# Antibody variants against a Bacteroides Arm DNA-binding domain protein

The target is an Arm DNA-binding domain-containing protein from Bacteroides, possibly just one domain of it. The site consists of several loops and an adjoining helix, with exposed tyrosines among charged side chains.

Target sequence: MEKQLFVKLSLNFNLRSFKDESVMAIIYAVVNFNGQQFKVNTNMKVYKPNWDYRNQKAKVEPYLTKQENLNNSIANKKIIEIREKFEELKLSLFNKSIDNITQMKGLRTIDCGRRKFSIMMQHHVLR

Starting antibody Fv: VH: EVQLVQSGAEVKKPGSSVKVSCKASGGTFSDSGISWVRQAPGQGLEWMGVIFLSEDTTNYAQKFQGRVTITADESTSTAYMELSSLRSEDTAVYYCARTSYSDSGDDSWGQGTLVTVSS VL: NFMLTQPHSVSESPGKTVTISCTRSSGSIGFQGVQWYQQRPGSAPTTVIYESDDRASGVPDRFSGSIDSSSNSASLTISGLKTEDEADYYCQSRDSSTQTYVFGGGTKLTVL

Co-folded model of the target and the binder:
Amino acid sequence: MEKQLFVKLSLNFNLRSFKDESVMAIIYAVVNFNGQQFKVNTNMKVYKPNWDYRNQKAKVEPYLTKQENLNNSIANKKIIEIREKFEELKLSLFNKSIDNITQMKGLRTIDCGRRKFSIMMQHHVLR
Amino acid sequence: EVQLVQSGAEVKKPGSSVKVSCKASGGTFSDSGISWVRQAPGQGLEWMGVIFLSEDTTNYAQKFQGRVTITADESTSTAYMELSSLRSEDTAVYYCARTSYSDSGDDSWGQGTLVTVSS
Amino acid sequence: NFMLTQPHSVSESPGKTVTISCTRSSGSIGFQGVQWYQQRPGSAPTTVIYESDDRASGVPDRFSGSIDSSSNSASLTISGLKTEDEADYYCQSRDSSTQTYVFGGGTKLTVL
């Protein structure tokens, strides 16, 4: 009964490194779905020294300029929004898995292909 | 009112090092950055580096990377700048300055420290 | 890696208005911000403008800073010029990619 297969789903935020470090780096979301990785552009940018790699957010600090803090706050707001929508999507996928098991004994997998998941991400999280 | 008082003038030989102190008084030390700026005789201002006290983070101009070390001692409210491998072209007045934060208009500069490098 | 270009000198009569320019070679000057410093002969510099357009404590409101994004330049404007305004003026801007700062070459203001 407890040996159910759940969707393995995680979200992280990383920078896309450029050779020219004088420009802002692109913040992108890295989604792992059942062992497959998807990278999605958040359309947010940050200077590399202003990125907190441990907490996966942009720095907002008194020693930064007003414009740096404004940019970084907007990026952080977008990151939070994506995390919230992603958690909603996770819960929806988990609920579908539970409903399927309830209706049909022995069903253990979510019927959600890679392409269908990518469309759900684009439509519900990244739009 | 933060006031910055620097150590006195120094005469150094080429190849030696100099360490200039910058003592803050009359305000908060730990919530700002301390920058070091030099000015050779008859020349403009040249930015050397900064220490951000709240993060204990230092950043240096590329020209001085490897020769300059900026430190601070919060217990004495004092910042230090050490410049090694001195050359005659390092003869200058060295200033410390409190770096402006985005919401602060309360900047101050030290009086300057003349460092003369001659054989 | 960028440079800040200032005119070597400017002059104007007492009571008039002068503008000192500061042009950044690369990267947005508006985003990186600009500081302005005044240095009288034989004295340490003092801060006039920080964060592009904010006056430092004790600076008269006849000093103002501005940004022109189209030319990637900053300006220090001094109205009602006084003889005491005769000094060297330096702009400074930040490189956010390295968390470092650069000074312009300085402008000598003469009040005739």
């Amino acid at each position: 009964m407890e040996k159910q297969l759940f969707v393995k789903l995680s979200l992280n935020f990383n920078l896309r490194s450029f050779k020219d470090e004088s420009v802002m780096a692109i913040i992108y979301a890295v989604v792992n779905f059942n062992g497959q990785q998807f990278k999605v552009n958040t359309n947010m940018k940050v200077y590399k020294p202003n990125w907190d790699y441990r907490n996966q957010k942009a720095k907002v600090e008194p020693y930064l300029t007003k414009q740096e803090n404004l940019n970084n706050s907007i990026a952080n707001k977008k990151i939070i929004e994506i995390r919230e929508k992603f958690e909603e999507l996770k819960l929806s996928l988990f609920n579908k898995s539970i409903d399927n098991i309830t209706q049909m004994k022995g069903l253990r997998t979510i019927d959600c292909g890679r392409r269908k998941f990518s469309i759900m991400m684009q439509h519900h999280v990244l739009r | 009112e933060v006031q910055l008082v620097q150590s006195g003038a120094e005469v150094k030989k080429p190849g030696s090092s100099v360490k200039v102190s910058c003592k803050a008084s009359g305000g908060t030390f730990s919530d700002s950055g301390i920058s070091w700026v030099r000015q050779a005789p008859g020349q403009g201002l040249e930015w050397m580096g900064v220490i951000f006290l709240s993060e204990d983070t230092t950043n240096y101009a590329q020209k001085f990377q490897g020769r300059v070390t900026i430190t601070a001692d919060e217990s004495t409210s004092t910042a230090y700048m050490e410049l090694s491998s001195l050359r005659s072209e390092d003869t200058a007045v060295y200033y410390c300055a409190r770096t402006s934060y985005s919401d602060s208009g309360d900047d101050s500069w030290g009086q300057g420290t003349l460092v003369t490098v001659s054989s | 890696n960028f440079m800040l270009t200032q005119p070597h000198s400017v002059s104007e009569s007492p009571g008039k208005t002068v503008t000192i320019s500061c042009t950044r070679s690369s990267g947005s000057i508006g985003f990186q911000g600009v500081q302005w410093y005044q240095q009288r002969p034989g004295s340490a510099p003092t801060t006039v403008i920080y964060e592009s357009d904010d006056r430092a404590s004790g600076v008269p409101d006849r000093f103002s800073g501005s940004i022109d994004s189209s030319s990637n330049s900053a300006s220090l404007t001094i109205s009602g010029l006084k003889t005491e305004d005769e000094a060297d003026y330096y702009c400074q801007s930040r490189d956010s990619s390295t968390q470092t700062y650069v000074f312009g070459g300085g402008t000598k203001l003469t009040v005739l």

All structures and binding effects here come from calculation, not experiment. Numbering runs sequentially along each chain.

Initially, heavy-chain Phe52, Glu55 and Tyr101 gather around target Tyr63. Light-chain Phe31, Ser96 and Ser97 lie against target Tyr47, while light-chain Glu51 and Asp54 meet target Lys66. Each design is made from, and compared with, the best so far, called the template.

## Design 1: light-chain Ser97 to tyrosine

What does tyrosine in place of light-chain Ser97 do?

Result: The predicted effect is negative. In CDR-L3, serine rests against target Ser22 and Tyr47. With tyrosine, the antibody cannot be placed reliably, so crowding by the ring is only an inference.

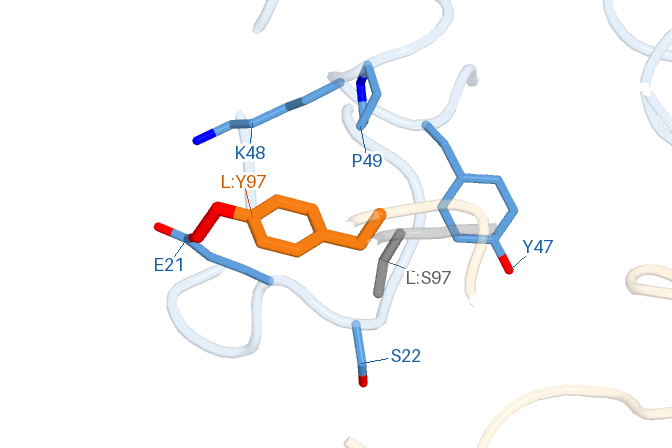
Tyrosine (orange) in place of light-chain Ser97 (gray), with target residues including Ser22 and Tyr47 (blue). Only one of the repeated predictions is pictured each time, with dashes for its possible hydrogen bonds; only those that persist from model to model count as bonds in the text.

## Design 2: light-chain Ser97 to tryptophan

How does tryptophan in place of light-chain Ser97 fare?

Result: It is disfavored by the calculation. Again no dependable complex emerges. The space beside target Ser22 and Tyr47 may be too tight for an aromatic ring, and serine stays.

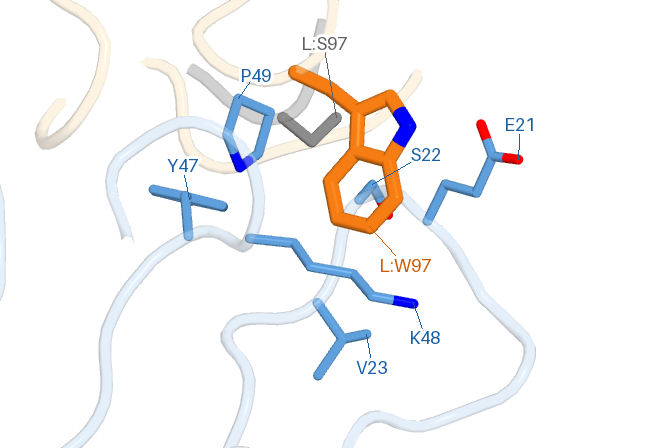
Tryptophan in place of light-chain Ser97, near target Ser22, Val23 and Tyr47.

## Design 3: heavy-chain Asp106 to arginine

What follows from arginine in place of heavy-chain Asp106?

Result: This is a better predicted binder, and it becomes the template. Neither residue at this CDR-H3 position touches the target consistently, so contacts do not explain the gain. The charge reversal might act through loop shape or longer-range electrostatics.

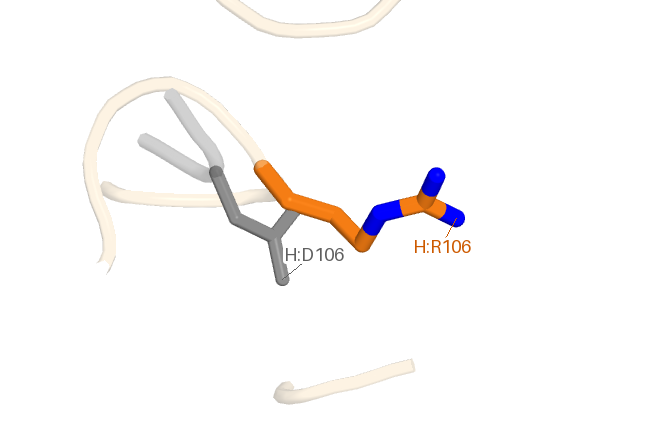
Arginine in place of heavy-chain Asp106, with no target residue close enough to draw.

## Design 4: heavy-chain Glu55 to aspartate, Tyr101 to lysine

What happens with aspartate in place of heavy-chain Glu55 and lysine in place of heavy-chain Tyr101?

Result: The modelled interface improves, and both swaps are kept. In CDR-H2, the shorter acid still packs against and hydrogen-bonds to target Tyr63. It remains near the like-charged target Glu61 and loses a salt bridge to target Lys59, while heavy-chain Ser54 gains a hydrogen bond to that Glu61.

In CDR-H3, lysine lies against target Pro62 and Tyr63, giving up tyrosine's backbone hydrogen bond to Pro62 and its contact with target Leu64 and Thr65. Neither swap can be credited alone.

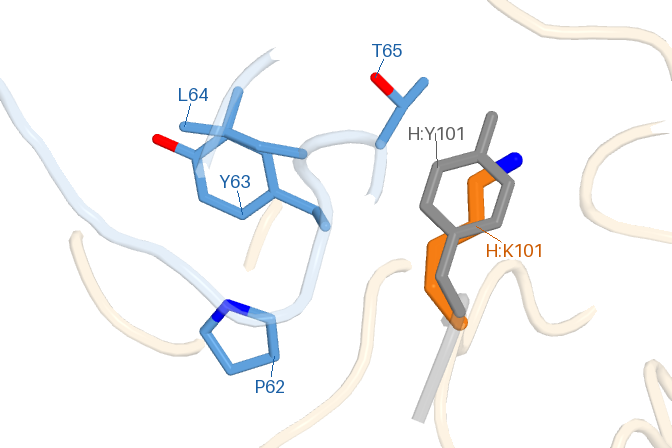
Lysine in place of heavy-chain Tyr101, beside target Pro62 through Thr65.

## Design 5: light-chain Gln99 to tyrosine

What is the effect of tyrosine in place of light-chain Gln99?

Result: The swap is predicted to be harmful, so glutamine stays. Both residues at this CDR-L3 position hydrogen-bond to target Asn50 and the Pro49 backbone, and the ring also reaches target Tyr63 and Leu64. Elsewhere contacts come and go, with heavy-chain Ser54 losing its bond to target Glu61. Accommodating the ring may cost more than the extra packing returns.

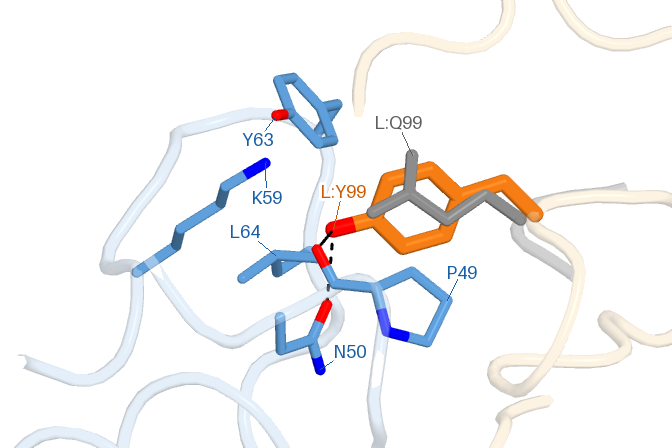
Tyrosine in place of light-chain Gln99, with target Pro49, Asn50, Tyr63 and Leu64.

## Design 6: heavy-chain Thr99 to asparagine

How does asparagine in place of heavy-chain Thr99 compare?

Result: It is predicted to be harmless but no advance, and the template stands. Neither polar side chain at this CDR-H3 position holds a target contact. Light-chain Phe31 picks up target Met24 without evident benefit.

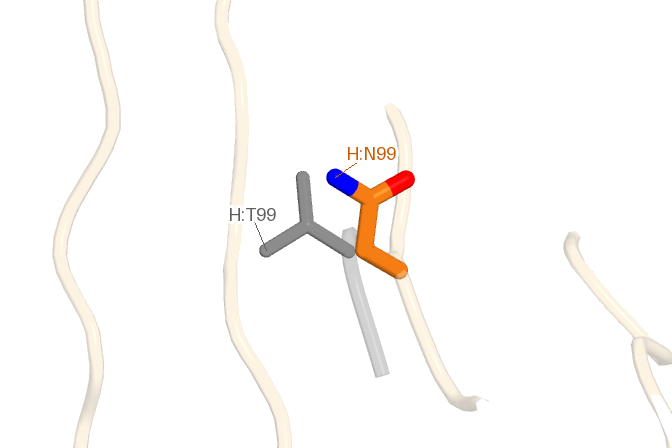
Asparagine in place of heavy-chain Thr99, with no target residue in drawing range.

## Design 7: light-chain Ser97 to lysine

What comes of lysine in place of light-chain Ser97?

Result: The predicted effect is strongly negative. Serine's fit against target Ser22 and Tyr47 gives way to an arrangement too uncertain to interpret. Since a flexible cation and both aromatics lose to serine, size is a plausible common cause.

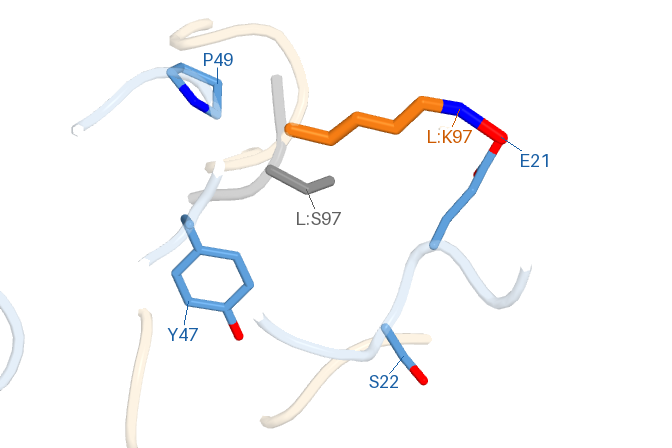
Lysine in place of light-chain Ser97, near target Glu21, Ser22 and Tyr47.

## Design 8: light-chain Ser96 to tryptophan

What does tryptophan in place of light-chain Ser96 bring?

Result: The design is a far poorer predicted binder and is set aside. This CDR-L3 serine sits against target Tyr47 and hydrogen-bonds to target Glu68. A bulky indole probably cannot fill that compact polar role, though there is no trustworthy structure to check.

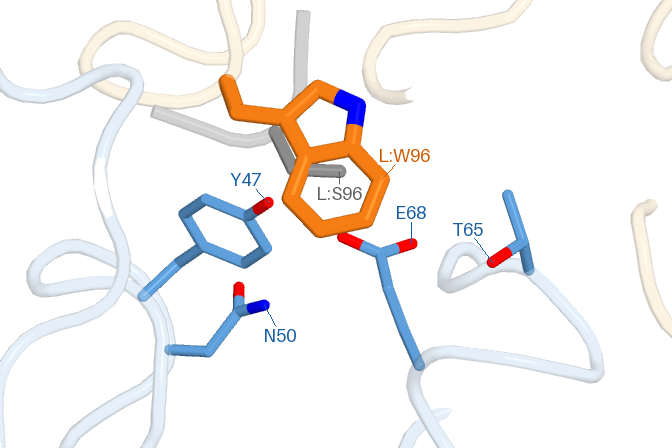
Tryptophan in place of light-chain Ser96, with target Tyr47, Asn50, Thr65 and Glu68.

## Design 9: light-chain Phe31 to asparagine, Arg94 to tyrosine

How do asparagine in place of light-chain Phe31 and tyrosine in place of light-chain Arg94 fare together?

Result: The modelled interface deteriorates sharply, and neither is kept. In CDR-L1, phenylalanine covers target Tyr47, Gln67, Glu68 and Asn71, while the CDR-L3 arginine forms a salt bridge with that Glu68. Afterwards the antibody docks differently, with the asparagine's backbone bonded to target Asn76 and the tyrosine against target Val60. Losing the ring, the charge or both may unseat it.

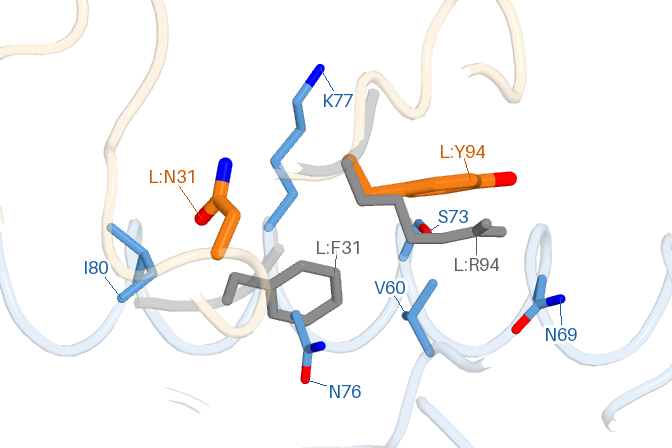
Asparagine and tyrosine in place of light-chain Phe31 and Arg94, with the template overlaid, near target Val60 and Asn76.

## Design 10: heavy-chain Lys101 to isoleucine

What changes with isoleucine in place of heavy-chain Lys101?

Result: The calculation disfavors it, and lysine remains. Isoleucine only grazes target Tyr63 and no longer meets target Pro62, and heavy-chain Ser54 loses its bond to target Glu61. A short, branched side chain may lack the necessary reach.

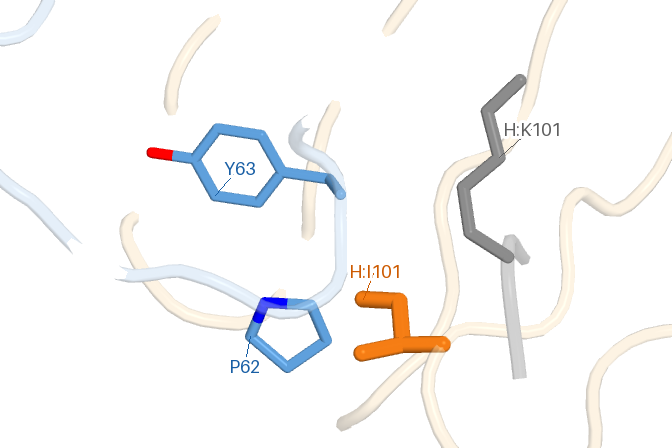
Isoleucine in place of heavy-chain Lys101, with the template overlaid, beside target Pro62 and Tyr63.

## Design 11: heavy-chain Lys101 to tyrosine, Ser104 to glutamate

What about tyrosine in place of heavy-chain Lys101, with glutamate in place of heavy-chain Ser104?

Result: The pair makes a poorer predicted binder and is dropped. Tyrosine recovers its backbone bond to target Pro62 and its packing along Tyr63 through Thr65, but light-chain Phe31 loses a backbone bond to target Thr65. The glutamate, like the serine, has no lasting target partner. Either swap could be responsible, as both make CDR-H3 more negative.

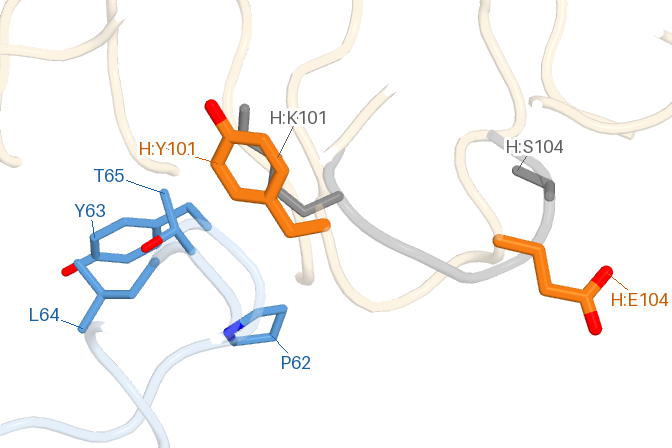
Tyrosine and glutamate in place of heavy-chain Lys101 and Ser104, with target Pro62 through Thr65.

## Design 12: light-chain Glu51 to aspartate

What does aspartate in place of light-chain Glu51 do?

Result: The swap is predicted to be helpful and joins the template. This CDR-L2 residue keeps its contacts with target Thr65 and Lys66, adding a salt bridge and a backbone hydrogen bond to the lysine. Light-chain Asp53 now pairs with that lysine too. The shorter acid seems to let the loop settle around the positive charge, even though light-chain Arg94 trades its salt bridge with target Glu68 for contact with target Tyr63.

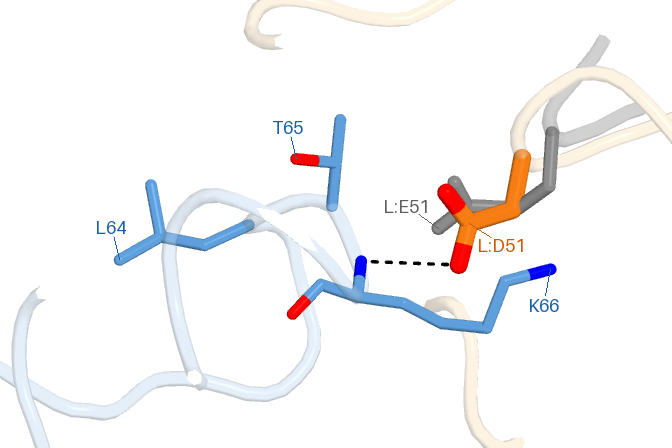
Aspartate in place of light-chain Glu51, beside target Leu64, Thr65 and Lys66.

## Design 13: light-chain Phe31 to leucine, Asp53 to tyrosine

What follows from leucine in place of light-chain Phe31 and tyrosine in place of light-chain Asp53?

Result: The pair is strongly disfavored by the calculation, leaving the template unchanged. Leucine preserves much of the ring's packing but misses target Asn71. Tyrosine forfeits the salt bridge to target Lys66, the antibody shifts, and light-chain Asp51 loses its own bridge there. Reduced packing and lost charge pairing could both contribute.

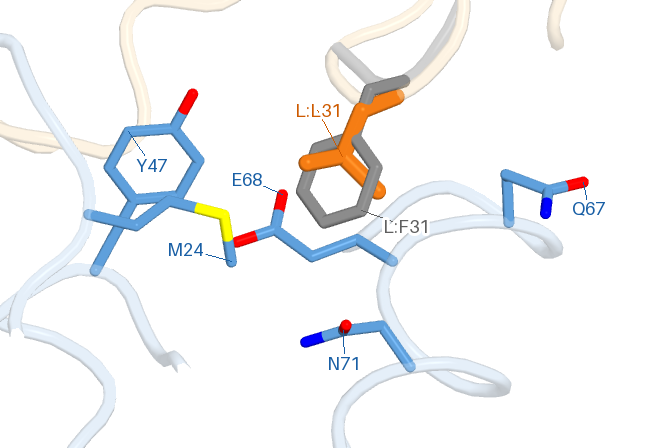
Leucine in place of light-chain Phe31, among target Met24, Tyr47, Gln67, Glu68 and Asn71.

## Design 14: light-chain Asp51 to lysine, Ser96 to threonine

How do lysine in place of light-chain Asp51 and threonine in place of light-chain Ser96 compare?

Result: They are predicted to be very harmful, and neither carries forward. The new lysine leaves target Lys66, plausibly repelled, for target Pro62 and Tyr63. Threonine still touches target Tyr47 but lacks the hydrogen bond to Glu68. The antibody moves, and heavy-chain Phe52 comes off target Tyr63. The swaps' shares cannot be separated.

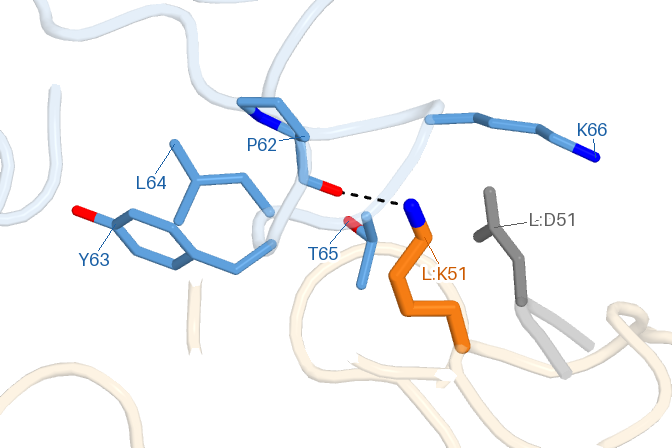
Lysine in place of light-chain Asp51, with target Pro62 through Lys66.

## Design 15: heavy-chain Thr58 to alanine

What happens with alanine in place of heavy-chain Thr58?

Result: The predicted effect is about neutral, and threonine stays. Neither residue at this CDR-H2 position engages the target steadily. Heavy-chain Asp55 stops packing against target Tyr63, apparently at little cost.

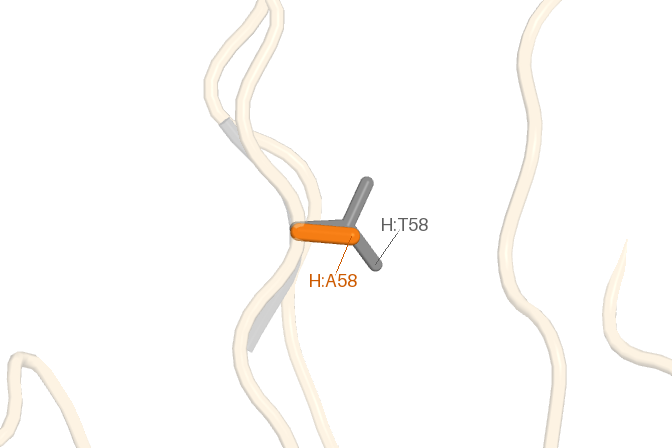
Alanine in place of heavy-chain Thr58, with no target residue near enough to show.

## The best design and what the target wants

Design 12 is the best overall, a far better predicted binder than the start, with moderate confidence in its modelled interface. It carries heavy-chain Asp55, Lys101 and Arg106, plus light-chain Asp51.

Its sequence: VH: EVQLVQSGAEVKKPGSSVKVSCKASGGTFSDSGISWVRQAPGQGLEWMGVIFLSDDTTNYAQKFQGRVTITADESTSTAYMELSSLRSEDTAVYYCARTSKSDSGRDSWGQGTLVTVSS VL: NFMLTQPHSVSESPGKTVTISCTRSSGSIGFQGVQWYQQRPGSAPTTVIYDSDDRASGVPDRFSGSIDSSSNSASLTISGLKTEDEADYYCQSRDSSTQTYVFGGGTKLTVL

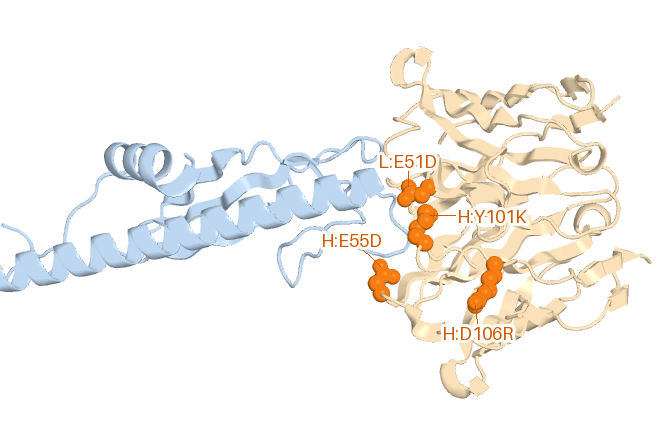
The final complex, with the target pale blue, the antibody pale orange and side chains changed from the start as orange spheres.

The predictions favor an acidic cradle for target Lys66, formed by light-chain Asp51, Asp53 and Asp54. Around target Tyr47 and Glu68, they favor small serines at light-chain 96 and 97 and probably the ring of light-chain Phe31, although that is only changed in paired swaps. Light-chain Gln99 suits target Pro49 and Asn50 better than tyrosine does.

At target Lys59 through Tyr63, heavy-chain Phe52 supplies aromatic packing, Ser54 a hydrogen bond and Asp55 a short acid. Lysine is favored over isoleucine at heavy-chain 101, and arginine over aspartate at 106, though neither holds a steady contact in the final model.

The calculations argue against bulk at light-chain 96, 97 and 99 and, from paired swaps, against removing the acids that face target Lys66. Extra contact alone does not ensure a better predicted binder.